Designing a minibinder against an RNA-binding protein from Candidatus Thermoplasmatota

Target sequence: MALKRRHPVRHKDIAPVIEQLQETLGCTIAHQHRAESAEWEGQEVILLNGRLDIVMLEDQAFLALSGINKHRPTRRQVTVDRGAVPHVLNGADVMAPGITDADPAIQEGDLVWVRNPEGTGIAVGRALLSGPEMVAGSKGKAVKSLHHLGDDLWNLAQELKS

Starting binder sequence: SSSEDGSFGLTSSREKNSDGSYTYYFTSASGYKIKATSTKIDNEKGYDYRDEYVVEKDGKTRKFTQYASIESDEKILKLLASVIVDQLDDE

The predicted pose of the binder on its target:
Amino acid sequence: MALKRRHPVRHKDIAPVIEQLQETLGCTIAHQHRAESAEWEGQEVILLNGRLDIVMLEDQAFLALSGINKHRPTRRQVTVDRGAVPHVLNGADVMAPGITDADPAIQEGDLVWVRNPEGTGIAVGRALLSGPEMVAGSKGKAVKSLHHLGDDLWNLAQELKS
Amino acid sequence: SSSEDGSFGLTSSREKNSDGSYTYYFTSASGYKIKATSTKIDNEKGYDYRDEYVVEKDGKTRKFTQYASIESDEKILKLLASVIVDQLDDE
């Protein structure tokens, strides 16, 4: 485990980020008053109640997959078909033909979460198309993968539980 | 402590079934025991496999089901099992 500078943070110092994420993702984020900040491979991460929840992705705060599957966001979702799931779990970008549904409020450049048909979060990435364009698209990349189940960040999240 | 790439917080083993398929067994540090299978199903709804996770802890058993277009290997089953354990650990 390679966390650096792990330290408690006051709720007032993290509250604006939490409030923004709750609005952006349409969820309630529990344990805000037990927050810690740390650095992992040059990226800031936020632990809530000792669990990895928030990560800085390309200089924007977002939920890590451990946080997504815990807090169950209602916005910014992109659903892929079953054929795409193994590729996404290997870190591949999401191609438009593999998308079956997407939050219509997604705009190009947004951070989004990718889910399998059962609703399980399997990746986080940056939208390359709007939500409507993802669903209508017949070719090309739709989401640049930044974090996926089984990557180093997922492994960190599992190790922090012990 | 050290951990191997691909563990996802679980230890694993497998047992070969008489039809040549495998049953996978995962155990979490928190004490969950998971039996996972990927079973071909007849021509339902555009997917050909059902992945079942039977999860046991303290005499209680729960089932989780996922569907796939191809047979899930150990890595896929272990990843989804790790998500299940992660969610159960938060309850």

All structures and binding effects described here are computed, not measured.

Trial 1. Engineered into the parent sequence, which for now is the starting binder, Q87K is predicted to loosen binding. In the binder's helix, Q87 rests against target N69 and hydrogen-bonds to its backbone. The longer, charged lysine only grazes that residue, and binder Q66 also loses its hydrogen bond to target T120. The glutamine amide seems better fitted to this spot, and Q87 stays.

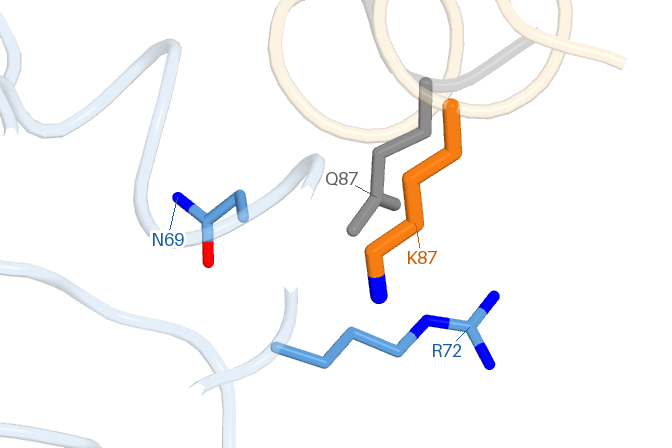
Q87K near target N69 and R72, with the old side chain in gray, the new one in orange and target residues in blue. Each close-up shows one of several predicted models, with close polar atoms joined by dashes; the text counts only contacts that most of the models share.

Trial 2. The L79G variant is predicted to be a much weaker binder than the parent sequence. The helix residue L79 lies against target L149, a nonpolar pairing that glycine can scarcely maintain. Other contacts rearrange, with binder S7 gaining a hydrogen bond to target N155 while binder Y67 and Q87 lose packing. Glycine probably both leaves a gap and makes the helix less stable, so the leucine is kept.

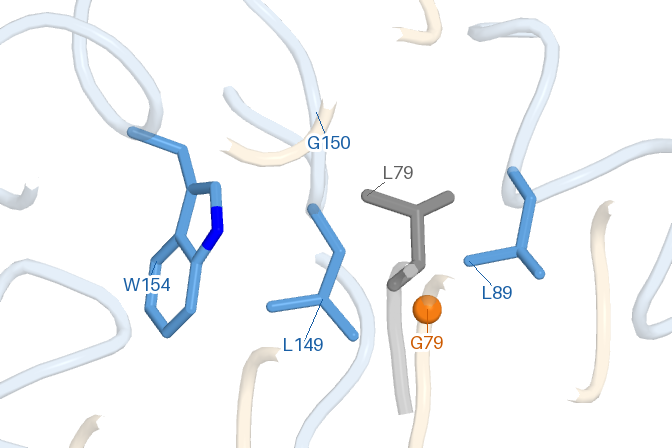
L79G with target L89, L149, G150 and W154.

Trial 3. A68S, when placed in the parent sequence, shifts predicted binding unfavorably. This position in the binder's fifth strand only brushes target R82, whether it holds alanine or serine. Binder I70 and L80 actually gain contact with target P86 and T120, respectively, so the contacts do not explain the decline. The change is dropped.

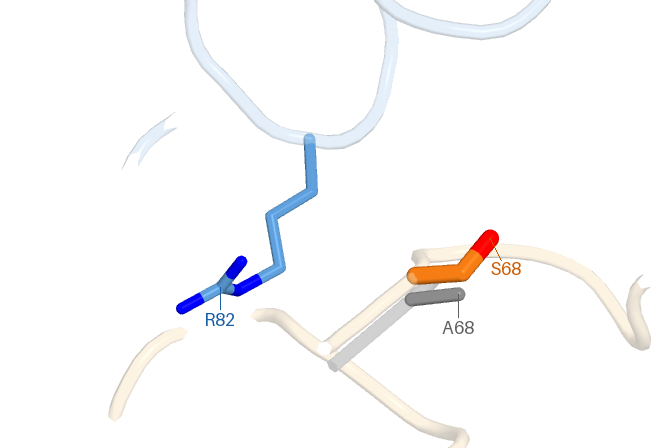
A68S beside target R82.

Trial 4. When Q66M+K75E is applied, contact with the target should weaken greatly. In the parent, the strand residue Q66 hydrogen-bonds to target N116 and T120 and leans on E118, while the helix residue K75 hydrogen-bonds to target N90. The variant cannot be placed reliably on the target, so there are no new contacts to inspect. Methionine lacks the amide and glutamate reverses the charge; either could be responsible, and neither is kept.

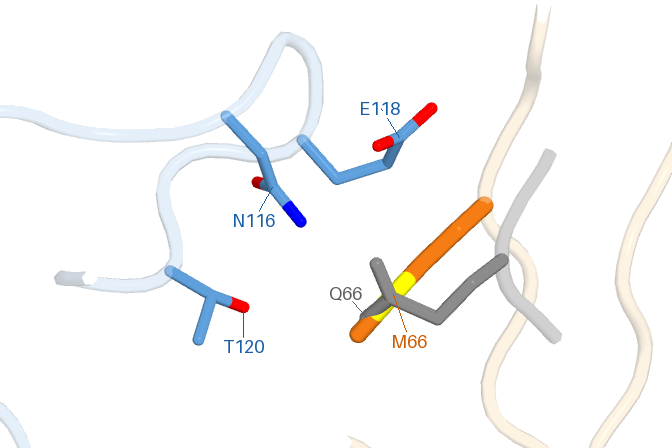
Q66M with target N116, E118 and T120.

Trial 5. Under V83R, the modelled interface becomes far weaker. V83 points from the binder's helix into a patch formed by target N69, L149 and W154. With arginine there, no dependable bound arrangement emerges. A long, charged side chain probably cannot fit a largely nonpolar site that suits compact valine, and V83 remains.

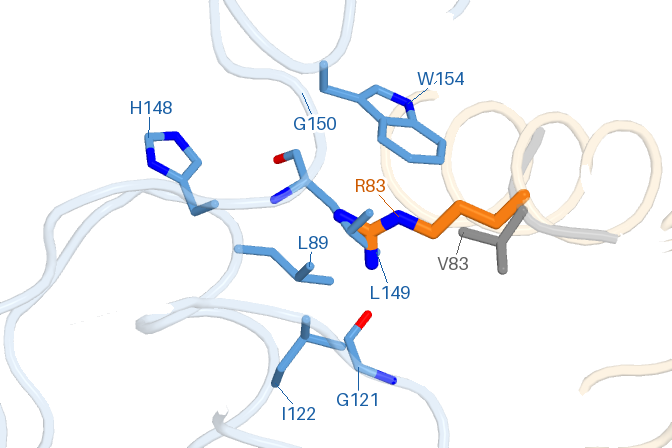
V83R laid onto the parent's pose, with target residues including L89, L149 and W154.

Trial 6. In silico, Y67H+A68V should lower affinity for the target. Histidine preserves the tyrosine's packing and backbone hydrogen bond with target R82 and adds a backbone bond to target E118, while valine at 68 remains at the fringe of R82. Nearby, binder Q66 loses its hydrogen bond to target T120, although the helix gains some packing. With contacts moving both ways, the cause is unclear and cannot be pinned on either change. The pair is set aside.

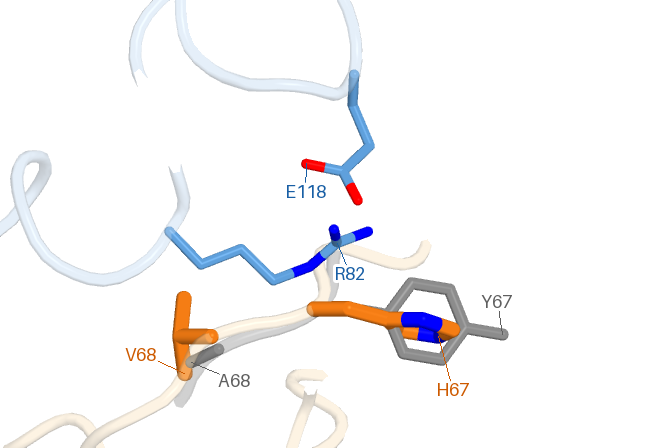
Y67H+A68V with target R82 and E118.

Trial 7. Introduced into the parent sequence, V85Y is expected to leave binding roughly intact. Valine at this helix position hardly reaches target K161, whereas the larger tyrosine settles against it. Binder D86 gains a hydrogen bond to target Q158 but loses its salt bridge to R51, and binder S82 loses its hydrogen bond to target W154. These and other gains and losses appear to cancel, and the parent is unchanged.

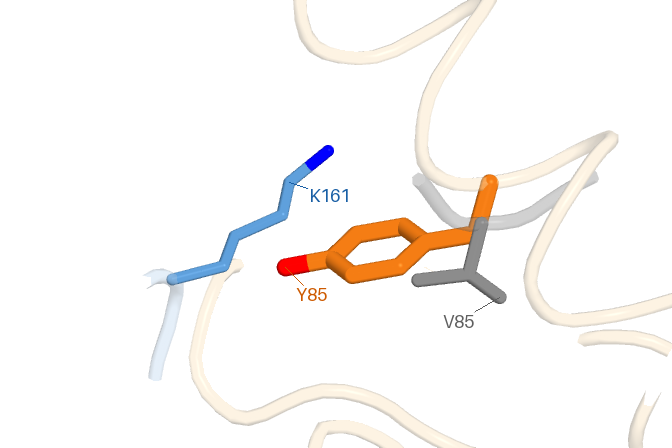
V85Y beside target K161.

Trial 8. The Q66Y+V85E variant is computed to be a weaker binder than the parent sequence. Glutamate at 85 forms a salt bridge with target K161. Tyrosine at 66 still lies against target E118 and hydrogen-bonds to T120, but gives up the bond to N116. Binder S82 and D86 lose the same interactions as in trial 7, where binding was predicted to hold, so the missing N116 bond is a plausible culprit, though it is not tested alone. Neither change is carried forward.

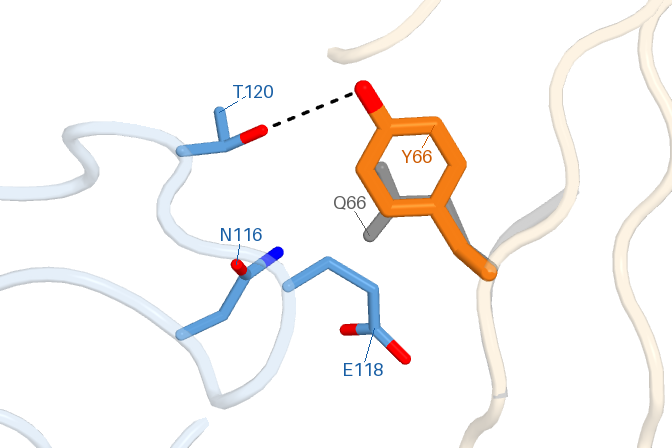
Q66Y with target N116, E118 and T120.

Trial 9. K75Y, placed in the parent sequence, shifts predicted binding sharply for the worse. The lysine's hydrogen bond to target N90 disappears, and the tyrosine makes only glancing contact with target G150. A flexible side chain with a hydrogen-bond donor at its tip seems to reach N90 in a way that a rigid ring cannot. This suggests that K75E could have contributed to the result in trial 4, and K75 stays.

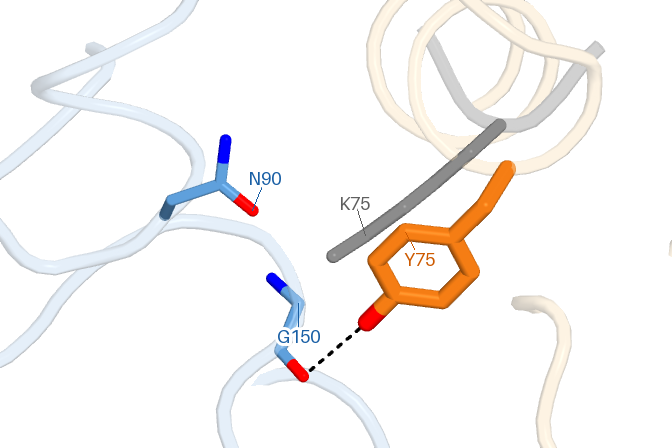
K75Y with target N90 and G150.

Trial 10. When F8Q is applied, contact with the target should strengthen. F8, in a loop near the binder's N-terminus, lies against target G150, W154 and N155; glutamine only skims W154, N155 and Q158. Elsewhere, binder I70 meets target P86, binder L80 meets target T120, and binder D86 hydrogen-bonds to target Q158, while binder S82 loses its bond to target W154. Removing the ring may let the binder seat itself better, but similar gains accompanied trials 3 and 7, so they are not a full explanation. The F8Q variant becomes the parent sequence.

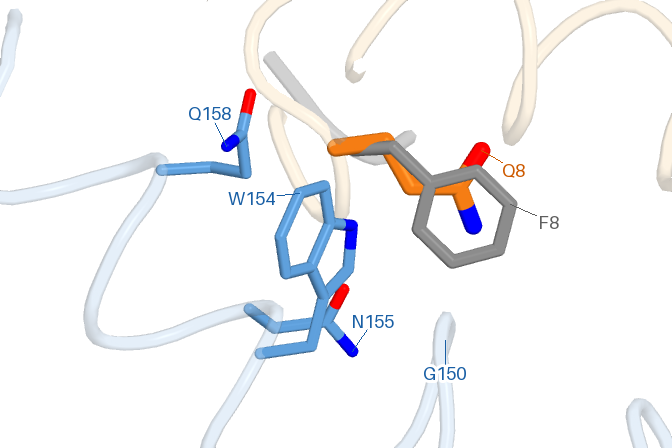
F8Q with target G150, W154, N155 and Q158.

Trial 11. Under S7L+D86M, the interface is predicted to become neither appreciably stronger nor weaker. In the loop, S7 has no consistent partner, and leucine only just reaches target N155. In the helix, methionine trades the aspartate's hydrogen bond to target Q158 and salt bridge to K161 for packing against target S66, N69 and W154. The new packing may offset the lost polar contacts, suggesting that position 86 need not be charged. The parent keeps F8Q alone.

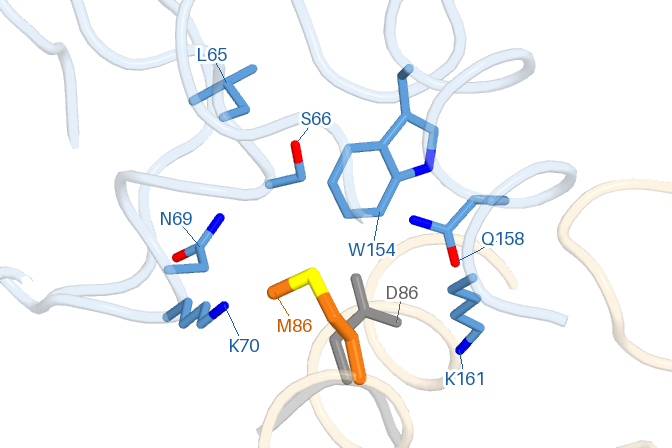
D86M with target residues including S66, N69, W154, Q158 and K161.

Trial 12. In silico, S69T+I76A should lower affinity substantially. At binder loop position 69, threonine sits against target R82 much as serine does. In the helix, alanine is too short to maintain the contact of I76 with target L89. Binder I70 also leaves target P86, and binder D89 loses its salt bridge to target K161. Losing the isoleucine's nonpolar bulk is the likelier cause, although the two changes are not separated. Both are discarded.

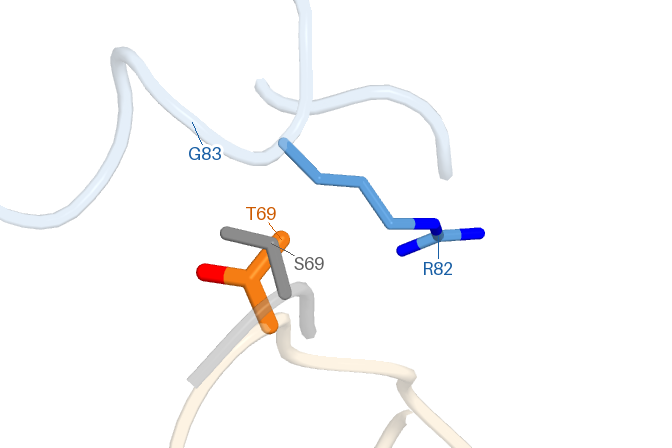
S69T with target R82 and G83.

Trial 13. Built into the parent sequence, Y67F is predicted to preserve binding. In the current parent, Y67 lies against target R82 and makes backbone hydrogen bonds to R82 and E118, and phenylalanine does the same. The hydroxyl therefore seems dispensable, as one would expect when the hydrogen bonds come from the main chain. With no clear gain, Y67 is retained.

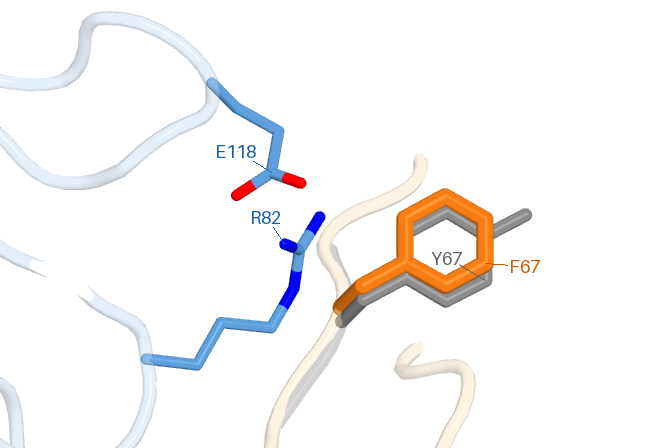
Y67F with target R82 and E118.

Trial 14. The S82I+V85A variant is expected to bind more weakly than the parent sequence. Isoleucine turns the serine's faint contact with target W154 into real packing, while alanine withdraws from target K161. Farther along the binder's helix, D86 loses its hydrogen bond to target Q158, and D89 and D90 lose their salt bridges to target K161 and R51, respectively. One or both changes may nudge the end of the helix away from these partners, costing more than the packing returns. Neither is adopted.

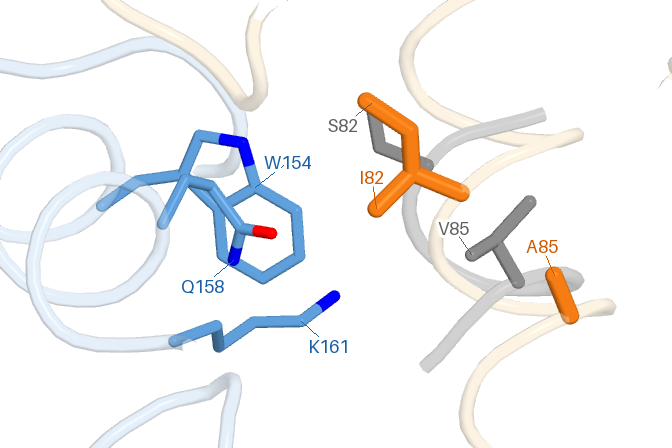
S82I+V85A with target W154, Q158 and K161.

Trial 15. G9R, when placed in the parent sequence, leaves predicted binding about where it was. Glycine and arginine alike make only passing contact with target Q158 from this loop position. Binder Q8 gains a hydrogen bond to the backbone of target S162, without evident benefit. The arginine probably points mostly into solvent, and G9 stays.

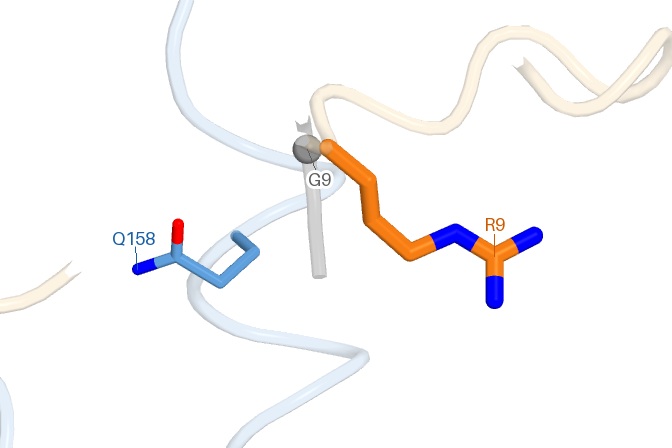
G9R beside target Q158.

Trial 16. When S69D+D86N is applied, contact with the target should strengthen. Aspartate at 69 stays against target R82, whose positive charge may suit it, and adds a hydrogen bond to the backbone of target G83. Asparagine at 86 keeps the bond to target Q158 and replaces the salt bridge to K161 with a hydrogen bond, perhaps also easing repulsion from binder D89 and D90. Binder Q8 gains a backbone hydrogen bond to target Q158, while binder I70 loses contact with target P86. Both changes are kept, and the credit cannot be divided between them.

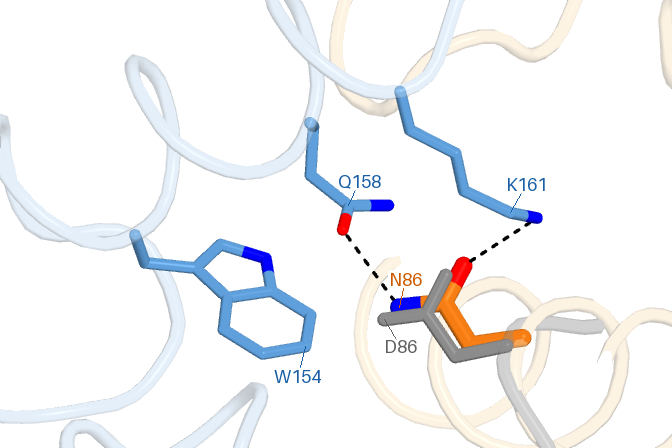
D86N with target W154, Q158 and K161.

The best design overall carries F8Q+S69D+D86N. It is predicted to bind better than the starting binder, and its interface is modelled with confidence.

Final binder sequence: SSSEDGSQGLTSSREKNSDGSYTYYFTSASGYKIKATSTKIDNEKGYDYRDEYVVEKDGKTRKFTQYADIESDEKILKLLASVIVNQLDDE

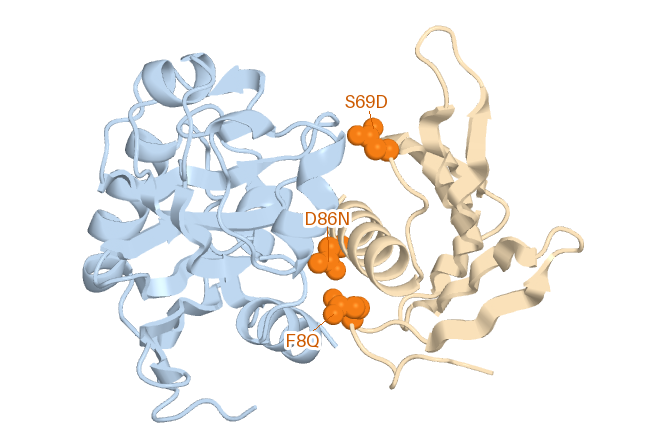
The final complex, with the target in pale blue, the binder in pale orange and the side chains changed by F8Q+S69D+D86N as orange spheres.

Against this target, the predictions favor a helix with a well-fitted nonpolar face. Binder I76 covers target P86 and L89, binder L79 meets target L149 and G150, and binder V83 fits against target N69, L149 and W154. These positions appear to need aliphatic side chains of about their present size. The largest predicted losses include glycine at 79, arginine at 83 and the pair containing alanine at 76.

Around that face, the predictions favor polar side chains with definite partners. On the helix, these are lysine at 75 for target N90, glutamine at 87 for the backbone of target N69, and aspartates at 89 and 90 for target K161 and R51. On the sheet, binder Q66 bonds to target N116, while binder D48 and an aromatic ring at 67 engage target R82. Glutamine is preferred to phenylalanine at 8, and in the final model it hydrogen-bonds to target W154, N155 and Q158. Aspartate at 69 and asparagine at 86 are favored as a pair.

Binder positions 7, 9 and 85 seem to offer little gain with the residues tried. The predictions argue against shrinking the nonpolar face or placing a bulky charged residue in it, replacing K75, Q87 or Q66, enlarging A68, and adding packing at the expense of the salt bridges at the end of the helix.